Side-chain swaps in a minibinder for a glycoside hydrolase

The target is a glycoside hydrolase family 19 catalytic domain-containing protein.

Target sequence: MQITEQQLLQILPNARRQAGVFVSSINRAAARYDITSRVRLCAFLAQAGHESAELTRLVENLNYGAAGLANTWPARFALDPAARPRQPNGLAQSLERQPEAIANAVYGNRMGNGPAASGDGWRYRGRGLFQITGRAQYQRCGSALGLPLVVQPELLERPEHAAMSAAWFWDDNGLNALADAGRFDDITQRINGGQNGRAERRLLWDRARAVLA

Starting binder sequence: MTKKEIDKYFEELLKYIKEEYAKAGEEGLDELADRVERFINGNADYFSEEQVRILVKLYKELEEEHESL

Predicted structure:
Amino acid sequence: MQITEQQLLQILPNARRQAGVFVSSINRAAARYDITSRVRLCAFLAQAGHESAELTRLVENLNYGAAGLANTWPARFALDPAARPRQPNGLAQSLERQPEAIANAVYGNRMGNGPAASGDGWRYRGRGLFQITGRAQYQRCGSALGLPLVVQPELLERPEHAAMSAAWFWDDNGLNALADAGRFDDITQRINGGQNGRAERRLLWDRARAVLA
Amino acid sequence: MTKKEIDKYFEELLKYIKEEYAKAGEEGLDELADRVERFINGNADYFSEEQVRILVKLYKELEEEHESL
Repeated sequence: MQITEQQLLQILPNARRQAGVFVSSINRAAARYDITSRVRLCAFLAQAGHESAELTRLVENLNYGAAGLANTWPARFALDPAARPRQPNGLAQSLERQPEAIANAVYGNRMGNGPAASGDGWRYRGRGLFQITGRAQYQRCGSALGLPLVVQPELLERPEHAAMSAAWFWDDNGLNALADAGRFDDITQRINGGQNGRAERRLLWDRARAVLA
Repeated sequence: MTKKEIDKYFEELLKYIKEEYAKAGEEGLDELADRVERFINGNADYFSEEQVRILVKLYKELEEEHESL
């Protein structure tokens, strides 16, 4: 099935005019990766909506304060990662409000990136509706989409590529099978590594299932 | 999530980490450390303090082992 702009707005009302910007790209991406059943499309839209702040965030915002760093990467930036509330450590205080330095610190030597000094963490920060992150994933996604994403990572900020990379990510992670089985929380686990945001993701999922009868 | 559901997910994650560690080569340790950090970051609001401490310890041990290779 395909969705209309009106259906997309009913599912993701905070998208506002972004629904019109994305609807055709989402339909093309969904068709390319066989996300065309009601069951698959509902799960996809709920998860993509949560991950992109309802289509309004295509590039990772790394302008964290020290407390935000401690809460987002507790193992790196909290004095005690298990404490509640978490208190930022000295590294968090030295890096706060420096998005490029933060990106290179947290993503350096990870996901096929070079060390912090290479600048790869910032260069290959999260982009698209499912936040393609890291040099290796940019390379794999680029190969699948026929785009030079390692050389031009900013291409994922264009709506057509932001949507297509999301459908690729979905397919690469086998998420159609989980959607078919009704295993929505397992999709959250595969995308996020955990269940943060579960209530919002399930609210969007319920809304999608009501809208796409 | 209920406490019972959270504890079940935590035990499944520990089992997964142990299985992946048993299969890991040198490159596999770096990837597993990344996944464990994602488990910490993605469940920070739900896991107990003890559960978080266990995962942080595992993460740091994987980091140390990878760097020593």

All structures and changes in binding described here come from computation, not from measurement.

What does D30→Q/Y46→H/E49→I do to the starting binder, our first baseline?

Prediction: Binding is essentially unchanged, so the baseline stays. The binder's H46 keeps the tyrosine's packing and its hydrogen bond to the backbone of target Q195. Neutral Q30 gives up a salt bridge to target R110, and I49 only grazes target A82. A new hydrogen bond from binder Y9 to target D186 may help offset the losses.

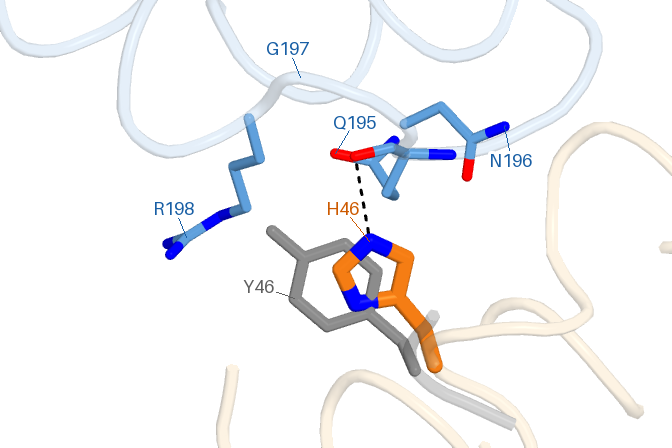
Y46→H near target Q195 and N196, with the old side chain gray, the new one orange and target residues blue. Each close-up shows one of several predicted models, with close polar atoms joined by dashes; the text follows the consensus of the predictions, so the two can differ.

How does the mutant E37→R/F39→M/F47→I/Y59→F fare?

Prediction: It binds far more weakly and cannot be placed reliably on the target. In the baseline, E37 on the binder's second helix forms a salt bridge with target R76. Arginine would put like charges together, a plausible cause, though the other swaps may contribute.

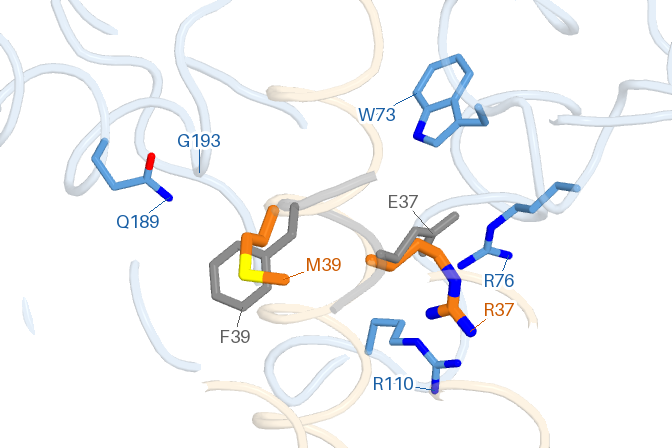
E37→R and F39→M laid onto the baseline pose, near target R76 and G193.

What about Y9→Q/L13→M/E37→R/Y59→N?

Prediction: Binding weakens sharply, again with no dependable bound structure. Binder Y9 and L13, on the first helix, had only skimmed the target, while Y59 lay against target A75. The repeated charge reversal at position 37 is a suspect, but it is not isolated.

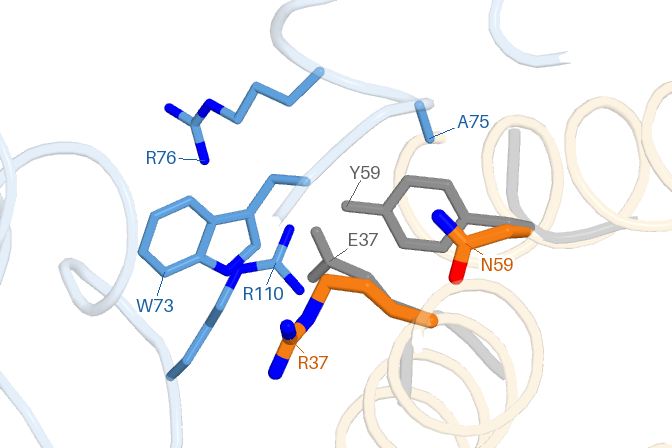
E37→R and Y59→N with target A75, R76 and R110.

What happens with M1→E/E37→L/I40→E/F47→L?

Prediction: These swaps greatly weaken binding. Binder L37 rests on target W73 but cannot pair with R76, and binder E1 loses the methionine's packing on target Q195 and R198. Binder E40 meets target P74, which offers no balancing charge. The binder's L47 keeps its hydrogen bond to target R84, since that bond uses the binder's backbone.

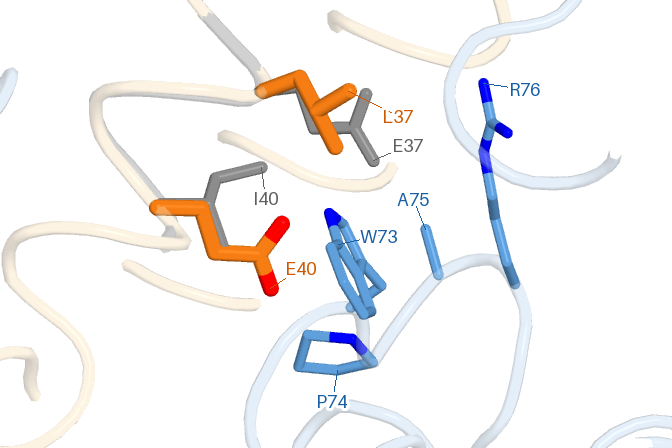
E37→L and I40→E beside target W73, P74 and R76.

How does G42→N/N43→K/R53→S compare with the baseline?

Prediction: The mutant binds much more weakly, and its placement is uncertain. Binder G42 and N43 had hydrogen-bonded to the backbone of the target's G193–N196 loop, and binder R53 had paired with target D80. Disturbing both patches at once may be too costly.

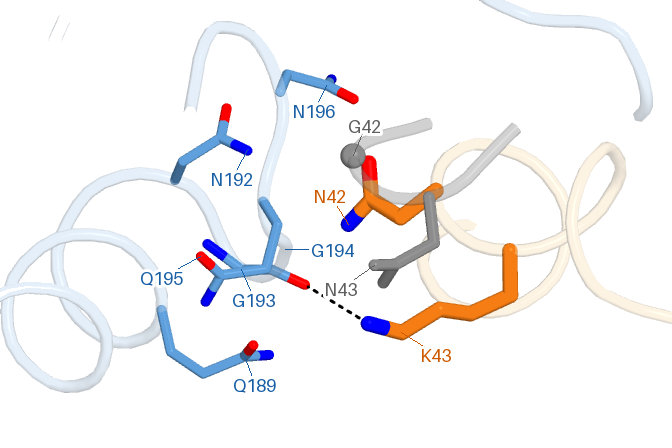
G42→N and N43→K by target N192 through N196.

What is the effect of Y9→L/A33→I/A44→G?

Prediction: This mutant binds more tightly and becomes the baseline. Binder I33 just reaches target R110, where alanine made no lasting contact, and binder L9 brushes target Q189 and Q195. In the binder's loop, G44 keeps a backbone hydrogen bond to target R84 but loses the one to R86. These small changes do not clearly explain the gain.

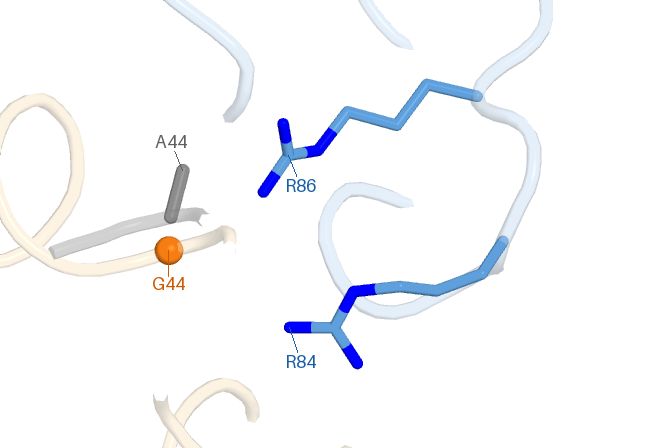
A44→G next to target R84 and R86.

Where does M1→W/I33→Y/R53→I lead?

Prediction: Binding is far weaker. Binder W1 packs where methionine did, and Y33 leans on target R110. On the binder's third helix, I53 still touches target A82 but cannot form the salt bridge to D80, and binder E63 loses its bridge to target R110. The lost charge pairs may outweigh any added packing.

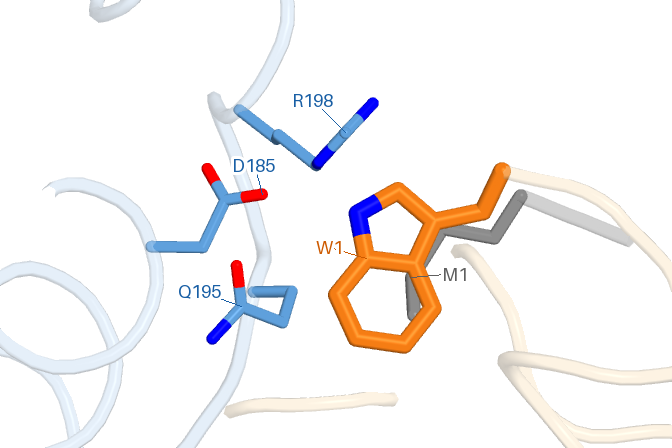
M1→W with target D185, Q195 and R198.

What does R38→M/G42→N/G44→A/Y59→F do?

Prediction: It strengthens binding and becomes the new baseline, with alanine restored at position 44. Binder M38 trades arginine's hydrogen bond to the backbone of target R190 for packing on N192 and G193. Binder N42 packs on target N192 and hydrogen-bonds to its backbone, replacing glycine's backbone bonds to target Q195 and N196. Binder F59 stays on target A75 without tyrosine's hydrogen bond to R110.

A flexible, uncharged methionine and a polar amide may fit the surface around target N192 better. However, binder E5 and D30 also gain salt bridges to target R198 and R110, respectively, and no single swap can take the credit.

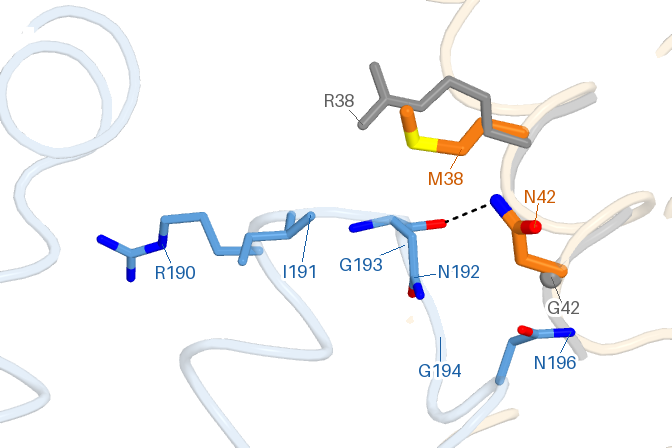
R38→M and G42→N near target R190, N192 and G193.

How about D34→V/E37→D/N41→A/A44→R?

Prediction: The mutant binds far more weakly. Binder V34 loses aspartate's salt bridge to target R110 and its hydrogen bond to the backbone of M111. Binder A41 no longer packs on target W73, and binder R44 brings a positive charge close to target R86. The shorter D37 still pairs with target R76, so that bridge alone seems insufficient.

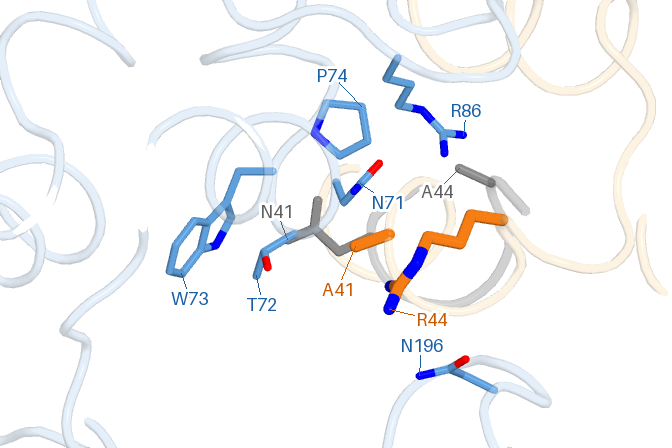
A44→R and N41→A among target N71, W73 and R86.

What comes of I33→V/M38→K/E49→K/V52→I?

Prediction: Binding weakens. The binder's K49 and I52 keep their predecessors' contacts around target A82. Its smaller V33 hardly reaches target R110, however, and its charged K38 only skims target N192 and G193. Binder D30 and D34 also lose their bridges to R110, which points to the second helix as the likelier problem.

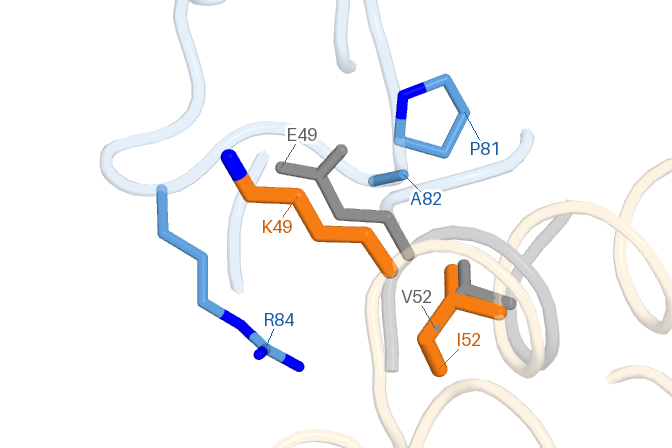
V52→I and E49→K beside target P81, A82 and R84.

How does N42→E/E49→T/E63→M change things?

Prediction: These swaps weaken binding. Binder E42 packs along the target loop and hydrogen-bonds to its N196, but loses the bond to the backbone of N192, perhaps because glutamate lacks asparagine's hydrogen bond donor. Binder T49 stays on target A82, binder M63 grazes target R110, and binder E5 parts from target R198.

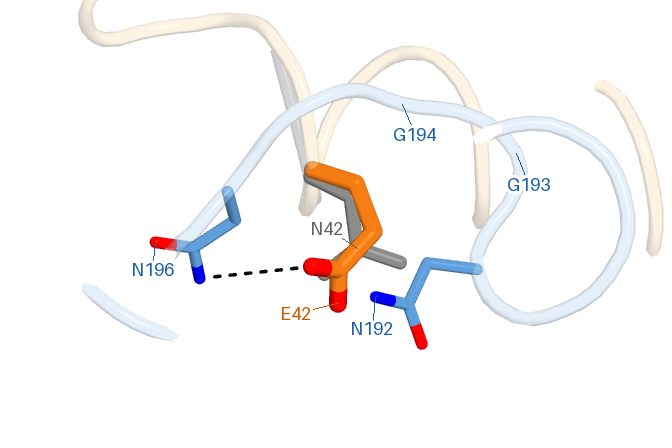
N42→E with target N192, G194 and N196.

What happens with E12→D/I40→L/Y46→S?

Prediction: The mutant binds about as tightly as the baseline, which is kept. Binder position 12 has no stable target contact with either acid, and position 40 shifts its packing from target P74 to A75. Binder S46 drops tyrosine's contacts with target Q195, suggesting that they are dispensable or compensated here.

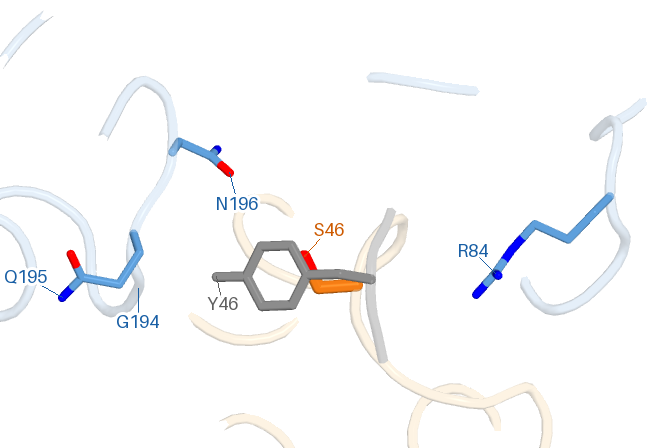
Y46→S near target R84 and Q195.

What is the result of L13→F/A44→N/R53→H/E63→D?

Prediction: Binding becomes much weaker. Binder H53 makes a hydrogen bond to target D80 in place of a salt bridge, and binder F39 comes off target G193. Yet binder N44 adds contacts with target P74 and P81, and binder D63 pairs with target R110. The contacts do not readily explain so large a loss.

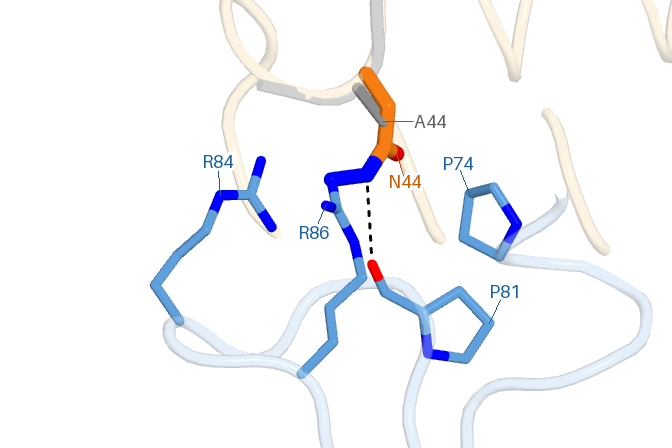
A44→N among target P74, P81, R84 and R86.

How does E5→F/E37→N/A44→E/E63→Q fare?

Prediction: It greatly weakens binding, leaving no trustworthy model of the complex. The swaps remove the binder acids that paired with target R198 and R76, and put a longer side chain at position 44. Lost attraction or crowding could be responsible.

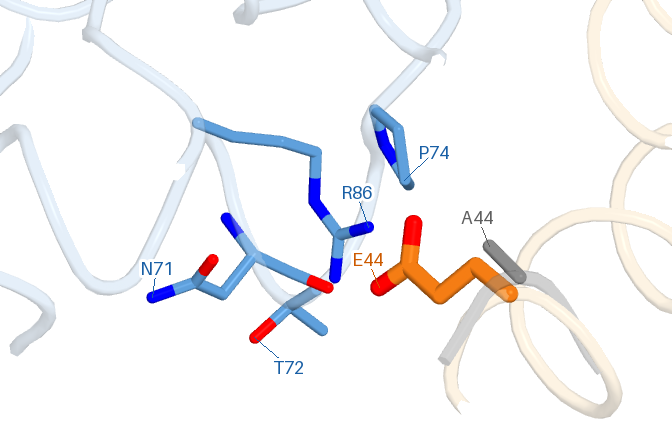
A44→E laid onto the baseline pose, near target N71, P74 and R86.

What about I33→D/N41→Y/D45→Y/V52→L?

Prediction: This mutant binds far more weakly, with no convincing position on the target. In the baseline, binder I33 packs on target R110, binder N41 sits against target W73, and binder D45 pairs with target R86. The tyrosines may crowd this region, and Y45 cannot keep the salt bridge.

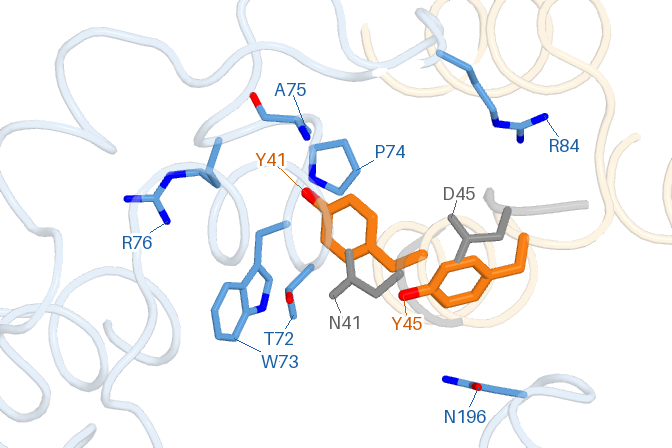
N41→Y and D45→Y with target W73, R84 and N196.

The best design overall carries Y9→L/A33→I/R38→M/G42→N/Y59→F. It is predicted to bind far more tightly than the starting binder, and its interface is modelled with confidence.

Final binder sequence: MTKKEIDKLFEELLKYIKEEYAKAGEEGLDELIDRVEMFINNNADYFSEEQVRILVKLFKELEEEHESL

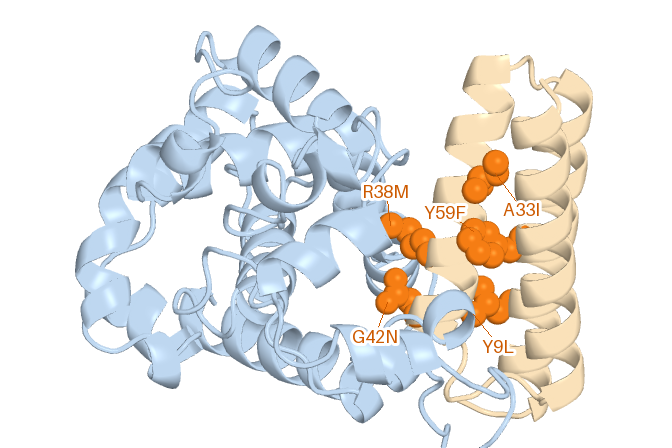
The final complex, with the target pale blue, the binder pale orange and side chains that differ from the start as orange spheres.

For this target, the predictions favor binder acids facing its arginines: E37 at target R76, D30 and D34 at target R110, D45 at target R86, and E5 at target R198. They also favor nonpolar packing, with binder I33 on target R110, M38 on target N192 and G193, and the third helix's V52, V56 and F59 across target A75, P81 and A82. Binder N41 rests on target W73, while N42 and N43 offer amides to the target backbone. A positive R53 complements target D80.

The predictions favor glycine or alanine at binder position 44 and leave more freedom at position 46. They argue against enlarging residue 44 or replacing binder E37, N41 or R53, since every such mutant is predicted to bind far more weakly. Those swaps always came with others, so each position's share remains an inference.